The target is the coenzyme Q-binding protein COQ10 START domain-containing protein from Polynucleobacter.

Target sequence: MAVLTLRRLDQVISKTILGIALLTTNLTVSADNLQDPFRVKANVVQQGDTFLITASYQSPLNQCQAYHFLTDYEAAKKVPGVIDSKATRHSDHKVLVERWAEEKILFFTIKLHTLIEYTEYPMKGTEFVQIKGDSKRFTGHWSILPNSSGTQIKYEGLLEPDSHLPMFILKYFIQNNLEDRFRFMAKMAADAQQLESACR

Starting nanobody, numbered sequentially along the chain: QVQLAESGGGLVQPGGSLRLSCSASGGISRFHDTGWYRQAPGKQRELVASIHKLAPGLTNYADSVKGRFTISRDNVEKRVYLEMNNLKPEDTAVYYCNAKRFGDDYWGQGTQVTVSS

In silico complex, binder last:
């Protein structure tokens, strides 16, 4: 029955000409009138059938706090589009994360289901690889780079989608949502700083 | 401990070619980025070429070496190579292998490349 989750994006986006216009109108509503305290940078580069997704933000979290934030896998359900995130610790530094997500494209909802293995490197970051799920490949890493203002958090992810859609449509959709999603995560991390007493 | 080892340096005439090789104890594939830097006497160390672990087709080159140098990765032997063609006296420098993981830099001891007639 896992077959039902694999191709939902394709089915929705085959009707997408009207929807691309609608998606672009929703991206301007955030707190854009404020300065960017997190200095979010996000980019997507296509190479054949893959995307290299890169992002970074400046966080007030120290290295320990950032590590605890990045390894709180079940808190990912607070991120827009994530329905649930369940973590099972496999060994000391290996965690299996099952994640359910929805992407709204036009008038359709696309459901995504993934099983991801995280390898933890205390205070340094994480590496991850999709073991099963709705992409052909998804792998990457998070890096924690301490500096005088806290930490710079860096993300690099390789995504090979499993889709019948043209890659330029997928790239456009990813690019238009990427910065807002990382800004949300940066805000969520900063809000959690006061609660992380183990790093004092 | 991580140790990087360069090989392939030497003396070559202008217009000649050299191939540098880099390996790491425990394998080069564990790093997120690998590449080559060089330092000429009296100059700062500069990036020559780099290659990305996740996207090996995404390479960076210094403007001064574009079209002449090629960085590549050998998945079987887990080595990084710098193929240097049409060498010029200005390419004379110590060449360092560099690898990055989680923002940390790892450096080799360097190998001398001298381009002289």
């Amino acid at each position: 029955m896992a077959v039902l989750t694999l191709r939902r994006l394709d089915q929705v986006i085959s009707k997408t000409i009207l929807g691309i216009a609608l998606l672009t109108t929703n991206l301007t509503v955030s707190a854009d009138n404020l300065q960017d305290p997190f200095r979010v940078k996000a980019n997507v580069v296509q190479q054949g059938d893959t995307f290299l997704i890169t992002a970074s933000y400046q966080s007030p979290l120290n290295q320990c706090q950032a590590y605890h934030f990045l390894t709180d896998y079940e808190a990912a359900k607070k991120v827009p589009g994530v329905i649930d995130s369940k973590a099972t610790r496999h060994s000391d530094h290996k965690v299996l994360v099952e994640r359910w997500a929805e992407e709204k494209i036009l008038f359709f909802t696309i459901k995504l289901h993934t099983l991801i293995e995280y390898t933890e490197y205390p205070m340094k970051g994480t590496e991850f690889v999709q073991i099963k799920g709705d992409s052909k490949r998804f792998t990457g890493h998070w890096s924690i780079l301490p500096n005088s203002s806290g930490t710079q958090i860096k993300y690099e992810g390789l995504l090979e989608p499993d889709s019948h859609l043209p890659m330029f449509i997928l790239k456009y959709f990813i690019q238009n949502n990427l910065e807002d999603r990382f800004r949300f995560m940066a805000k969520m991390a900063a809000d959690a700083q006061q609660l992380e007493s183990a790093c004092r | 401990q991580v140790q990087l080892a360069e090989s392939g340096g030497g003396l070559v005439q202008p217009g000649g070619s050299l191939r540098l090789s880099c390996s790491a104890s425990g394998g080069i594939s564990r790093f997120h980025d690998t590449g080559w830097y060089r330092q000429a006497p009296g100059k700062q160390r500069e990036l020559v070429a780099s290659i990305h672990k996740l996207a090996p087709g995404l390479t960076n080159y210094a403007d001064s070496v574009k079209g002449r140098f090629t960085i590549s990765r050998d998945n079987v032997e887990k080595r990084v190579y710098l193929e240097m063609n049409n060498l010029k006296p200005e390419d004379t420098a110590v060449y360092y292998c560099n690898a990055k993981r989680f923002g940390d830099d790892y450096w080799g001891q360097g190998t001398q490349v001298t381009v002289s007639s």

Nothing here is measured: all structures and effects on binding are computed predictions.

Q: The starting nanobody is our first reference. Its R30 grazes target E127, H52 meets target L52 and hydrogen-bonds to E156, and F102 lies against target Y121, K124 through E127, W142 and S143. With R30K/H52Y/F102Y, is predicted binding tightened or loosened?

A: Greatly loosened, by the look of it. No reliable pose emerges. Enlarging two contact residues may crowd the interface, but no single replacement can be blamed.

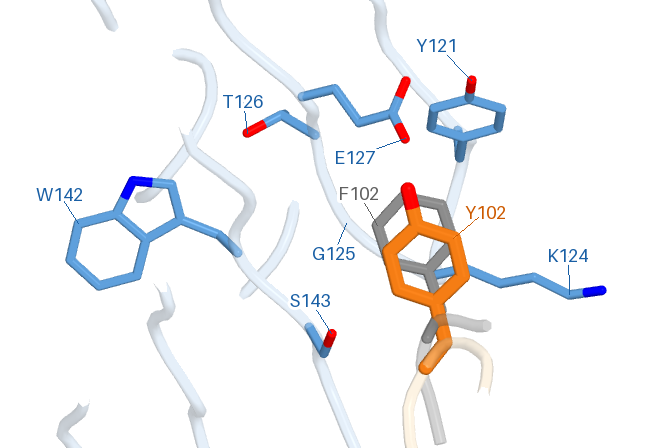
F102Y near target Y121, E127 and W142, with the old side chain gray, the new one orange and target residues blue. The close-ups each come from a single predicted structure, whose polar contacts are dashed; the text counts only contacts that most of the models share.

Q: P56, in the binder's CDR2 loop, has no lasting target contact. Is complex formation predicted to be favoured or disfavoured by P56L?

A: Strongly disfavoured. L56 makes a backbone hydrogen bond to target Q47, but binder G57 loses its own, and binder L54 leaves target G140. Removing proline's rigid ring may rearrange this version of the loop.

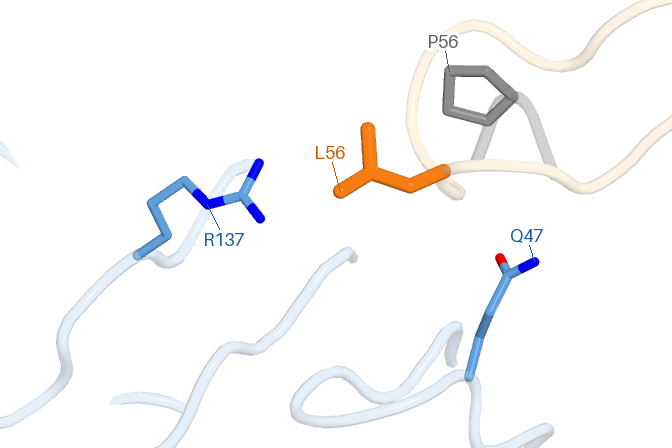
P56L with target Q47 and R137.

Q: Binder H52 bonds to target E156, and both it and binder A55 rest against target L52. D105, in CDR3, makes no regular contact. If we introduce H52T/A55G/D105Q, what is expected to happen to binding?

A: Predicted binding increases, and this becomes the reference. T52 only brushes target E156, G55 brushes L158, and Q105 stays clear. Binder L54 trades target L52 and G140 for L158, while binder P56 settles against Q47. Smaller side chains may let CDR2 seat better, though the replacements cannot be credited separately.

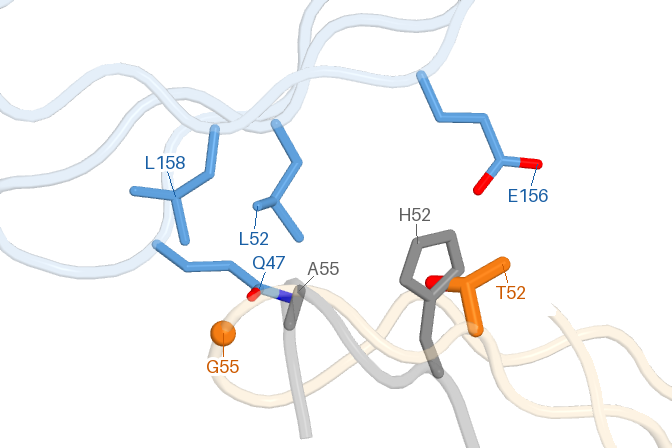
H52T/A55G with target Q47, L52, E156 and L158.

Q: Binder G55 makes only slight contact with target L158. Does G55L tighten or loosen modelled binding?

A: It appears to loosen it. L55 reaches target Q47 and L52, and binder L54 regains target L52, so the contacts alone do not explain the decline. Perhaps the loop needs glycine's small size or backbone freedom.

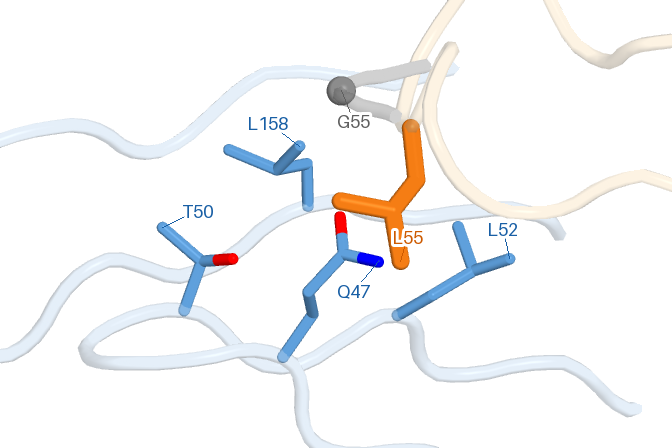
G55L with target Q47, T50, L52 and L158.

Q: In CDR2, L54 lies over target E156, G157 and L158, G57 makes a backbone hydrogen bond to Q47, and L58 touches target V45 and L52. Is the predicted complex favoured or disfavoured by L54Y/G57I/L58W?

A: Heavily disfavoured. Y54 spreads toward target T139 and G140 and hydrogen-bonds to H141. I57 keeps the backbone bond, and W58 covers a wider patch, bonding to target T50. Binder P56, however, loses Q47. The added bulk may displace the loop, and a broader footprint need not mean a better fit.

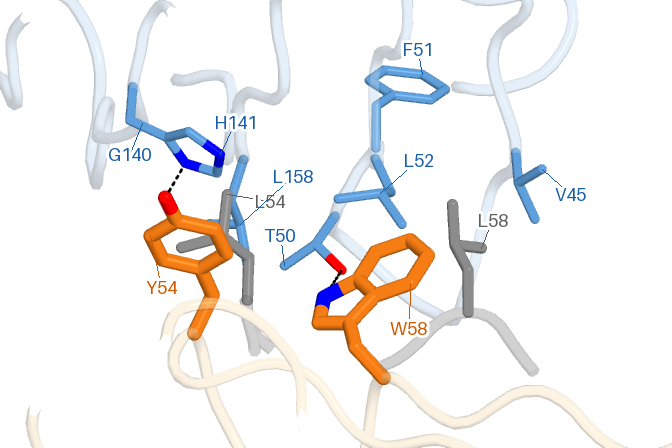
L54Y/L58W with target V45, T50, L52, H141 and L158.

Q: H32, in CDR1, hydrogen-bonds to target E127 and H141. In CDR3, R101 bonds to target Y121 and forms a salt bridge with E127, while F102 covers the neighbouring patch. What does H32F/R101E/F102Y do to predicted binding?

A: It decreases sharply. F32 touches target H141 and S143 but cannot replace histidine's hydrogen bonds. E101 loses contact, and Y102 bonds to target E127 while covering less surface. New backbone bonds from binder K53 and L54 to target E156 do not compensate. Lost bonds and a negative charge near E127 are both plausible causes.

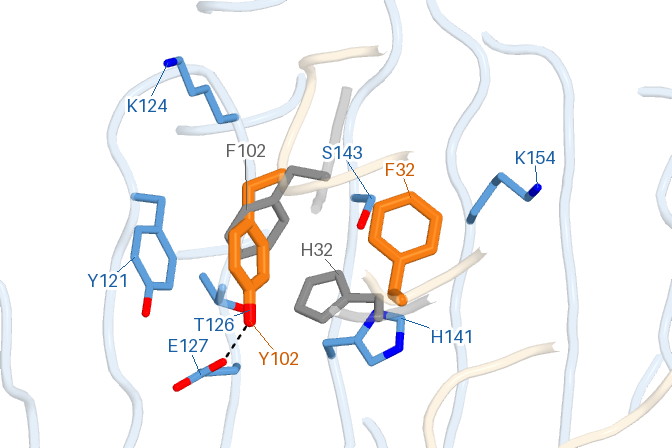
H32F/F102Y with target Y121, K124, E127, H141 and S143.

Q: Binder H32 bonds to target E127 and H141, L58 meets target V45 and L52, and D104 forms a salt bridge with target K124. With H32R/L58V/D104N, is modelled binding tighter or looser?

A: Much looser, it seems, and the complex cannot be placed with confidence. Arginine may be too long for histidine's site, valine shortens a hydrophobic contact, and asparagine lacks the charge for a salt bridge. Any of these could contribute.

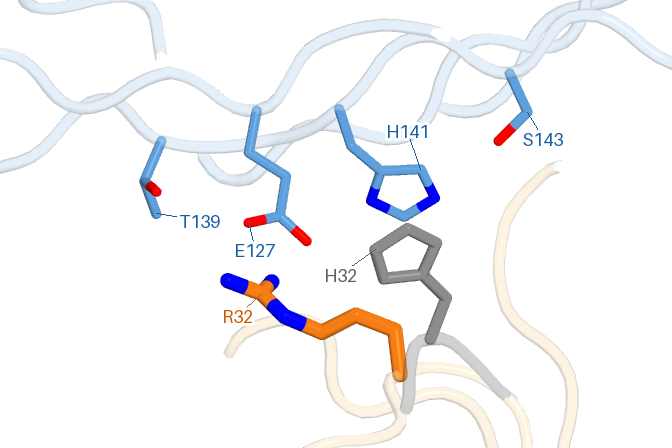
H32R laid onto the reference pose, with target E127, T139, H141 and S143.

Q: Binder L54 rests on target E156 through L158, F102 on the patch around T126, and D104 pairs with target K124. Do the predictions favour or disfavour complex formation after L54S/F102Y/D104Q?

A: They strongly disfavour it, with no dependable pose. Serine gives up leucine's hydrophobic surface and glutamine removes the charge facing K124, so both CDR2 and CDR3 may lose their hold.

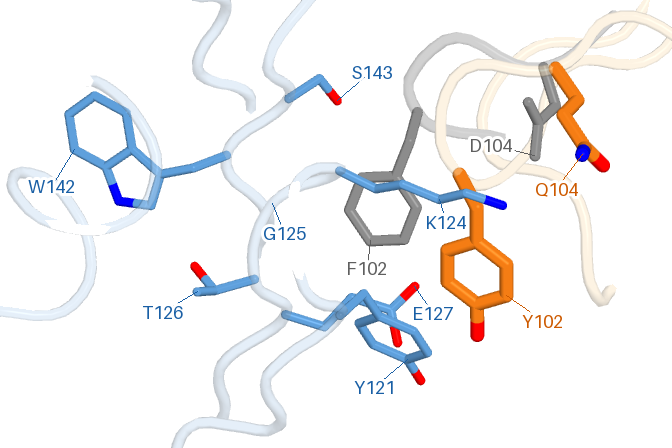
F102Y/D104Q laid onto the reference pose, with target Y121, K124, T126 and S143.

Q: Binder P56 sits against target Q47, L58 against V45 and L52, and G103 skims target L145. Suppose we introduce P56I/L58Y/G103R: what happens to predicted binding?

A: It falls steeply, and again the pose is uncertain. An aromatic ring at 58 or a long, charged side chain at 103 might not fit, but there are no trustworthy contacts to check.

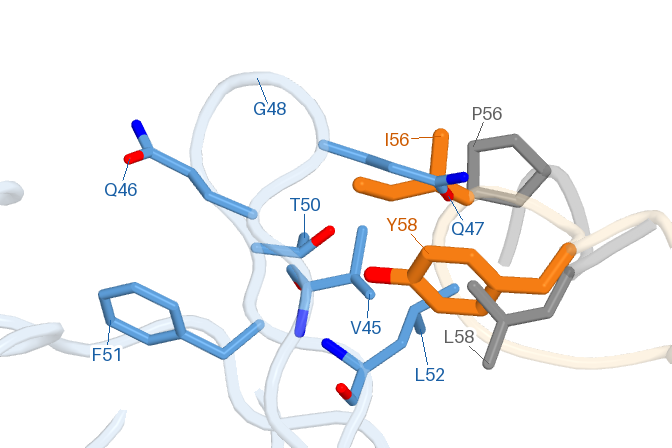
P56I/L58Y laid onto the reference pose, with target V45, Q47, T50 and L52.

Q: In the reference, which carries H52T/A55G/D105Q, P56 touches target Q47. With P56L, is binding predicted to tighten or loosen?

A: To tighten, and the reference now includes L56. It keeps the contact with Q47 and adds a backbone hydrogen bond, this time without costing binder G57 its own. The same replacement fared far worse in the starting nanobody, so its value depends on context, probably the smaller residues at binder 52 and 55.

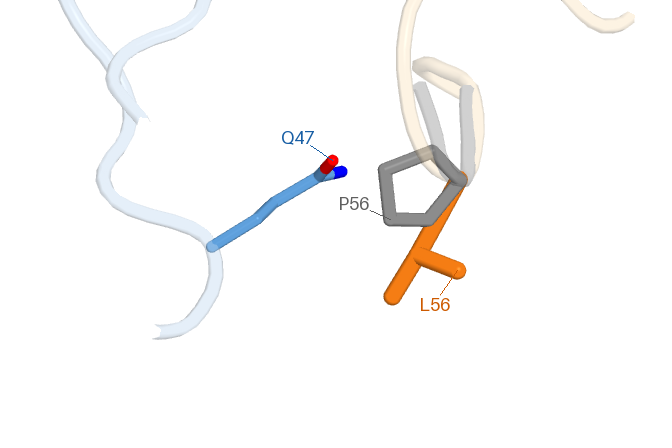
P56L with target Q47.

Q: Binder F102 contacts target Y121, K124 through E127, W142 and S143. Is modelled complex formation favoured or disfavoured by F102Y alone?

A: Disfavoured. Y102 hydrogen-bonds to the backbone of target T126 but lies against less of the patch, and binder H32 loses its bonds to target E127 and H141. Accommodating the hydroxyl seems to disturb the neighbouring loop. This may also have contributed in the earlier rounds containing F102Y.

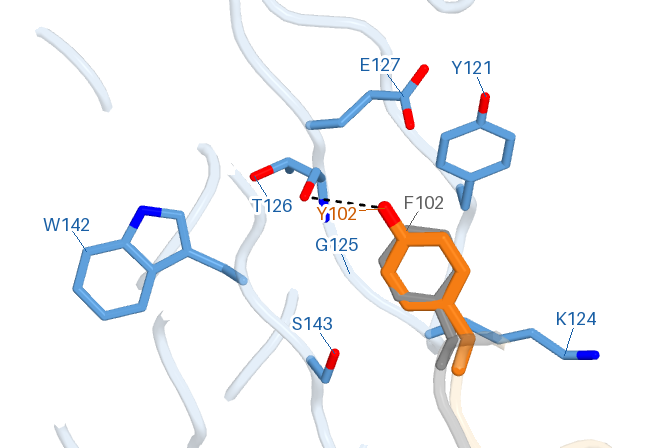
F102Y with target Y121, K124, T126, E127 and S143.

Q: Binder R30 grazes target E127, G55 lightly meets target Q47, L52 and L158, and L56 both touches and bonds to Q47. What is the expected effect of R30S/G55N/L56R on binding?

A: Predicted binding decreases. S30 still grazes E127. N55 hydrogen-bonds to target Q47 and T50 and presses against L52 and L158, while R56 keeps the backbone bond but loses leucine's packing. That loss may matter, as may filling position 55 again.

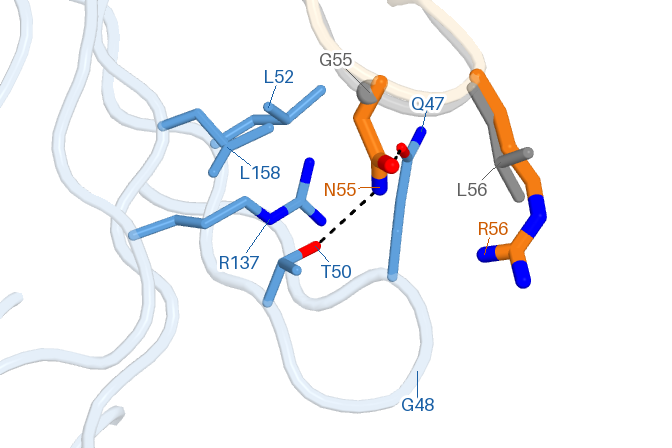
G55N/L56R with target Q47, T50, L52 and L158.

Q: D33, in CDR1, starts out near the like-charged target E156 but has no lasting contact in the reference. Does D33T tighten or loosen predicted binding?

A: Seemingly neither, and the reference keeps D33. T33 makes no lasting contact either, which suggests that this charge matters little in the present pose.

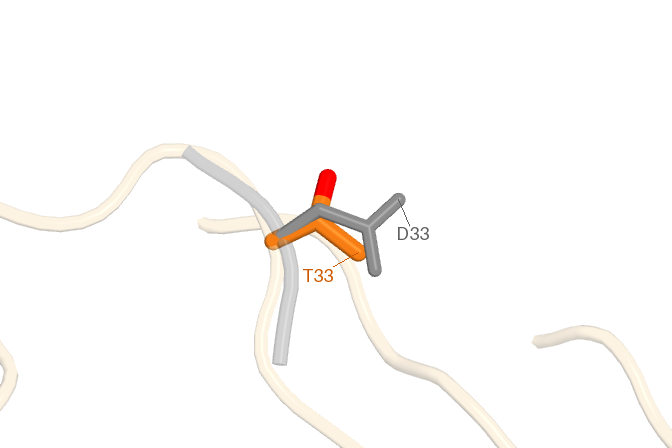
D33T, with no target residue close enough to draw.

Q: Binder L54 covers target E156 through L158, R101 engages Y121 and E127, and F102 covers the patch beside them. Is the computed complex favoured or disfavoured by L54T/R101E/F102E?

A: Strongly disfavoured, with no credible pose. Two hydrophobic contact residues turn polar, and the paired glutamates may repel target E127. Their separate effects are unknown.

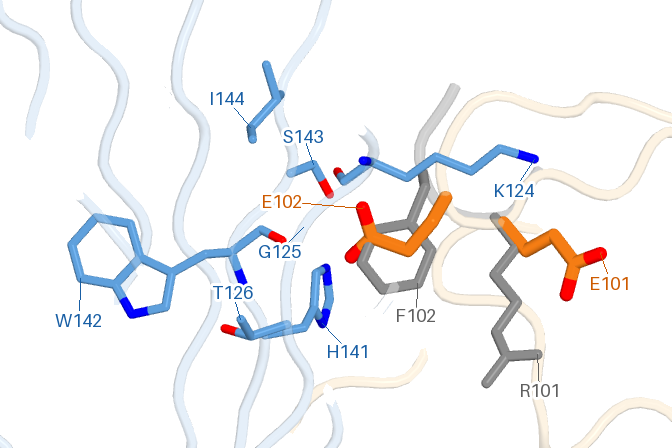
R101E/F102E laid onto the reference pose, with target K124, T126, H141 and S143.

Q: Binder D33 and K100 have no regular target contacts, while R101 touches and hydrogen-bonds to target Y121 and pairs with E127. If we introduce D33T/K100E/R101L, what happens to predicted binding?

A: It increases, and all three replacements are carried forward. T33 and E100 stay clear of the target, and L101 merely brushes E127, so the contacts do not explain the gain. D33T alone was about neutral, which points toward the CDR3 pair or the combination, perhaps through loop shape. The arginine's salt bridge is dispensable in this setting.

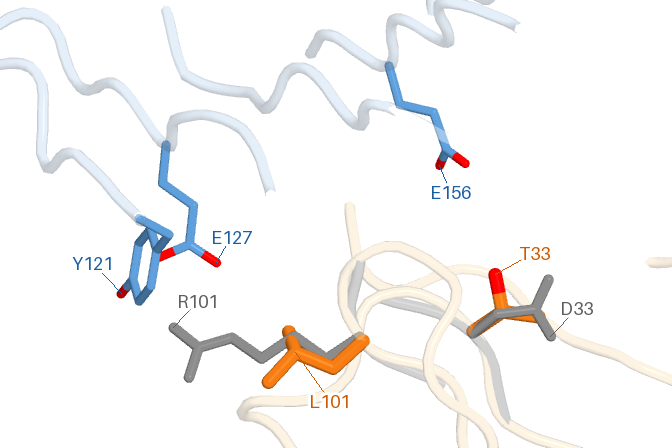
D33T/R101L with target Y121, E127 and E156.

The best design overall carries D33T/H52T/A55G/P56L/K100E/R101L/D105Q. It is predicted to bind far better than the start, with a confidently modelled interface.

Final sequence: QVQLAESGGGLVQPGGSLRLSCSASGGISRFHTTGWYRQAPGKQRELVASITKLGLGLTNYADSVKGRFTISRDNVEKRVYLEMNNLKPEDTAVYYCNAELFGDQYWGQGTQVTVSS

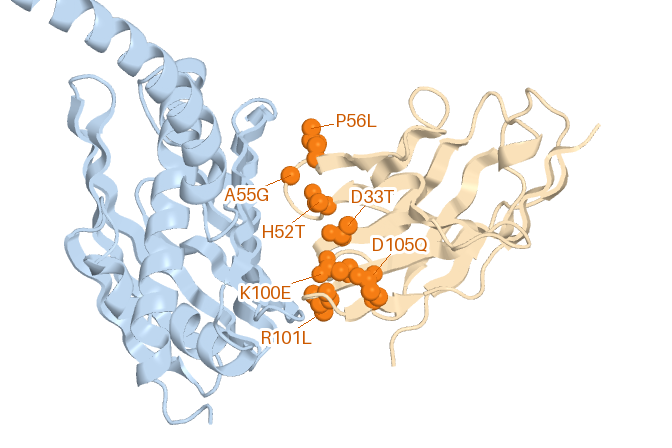
The final complex, with the target pale blue, the binder pale orange and side chains that differ from the start as orange spheres.

The predictions favour a binder that spans the target's strands with all three loops. In CDR1, H32 supplies hydrogen bonds to target E127 and H141. In CDR3, they favour phenylalanine over tyrosine at 102, against target Y121, K124 through E127 and S143, with an acidic D104 facing target K124.

In CDR2, they favour small residues at 52 and 55 among medium-sized hydrophobic ones: L54 over target E156 through L158, and L58 against target V45 and L52. With T52 and G55 in place, leucine suits 56, where it joins G57 in backbone bonding to target Q47.

The clearest things to avoid are a hydroxyl on the ring at binder 102, leucine at 55, and P56L in the otherwise unchanged starting loop. Aromatics at 54 or 58, polar residues at 54, glutamate at 101, and the loss of H32 or D104 also accompany much weaker predicted binding, though each appears only alongside other replacements.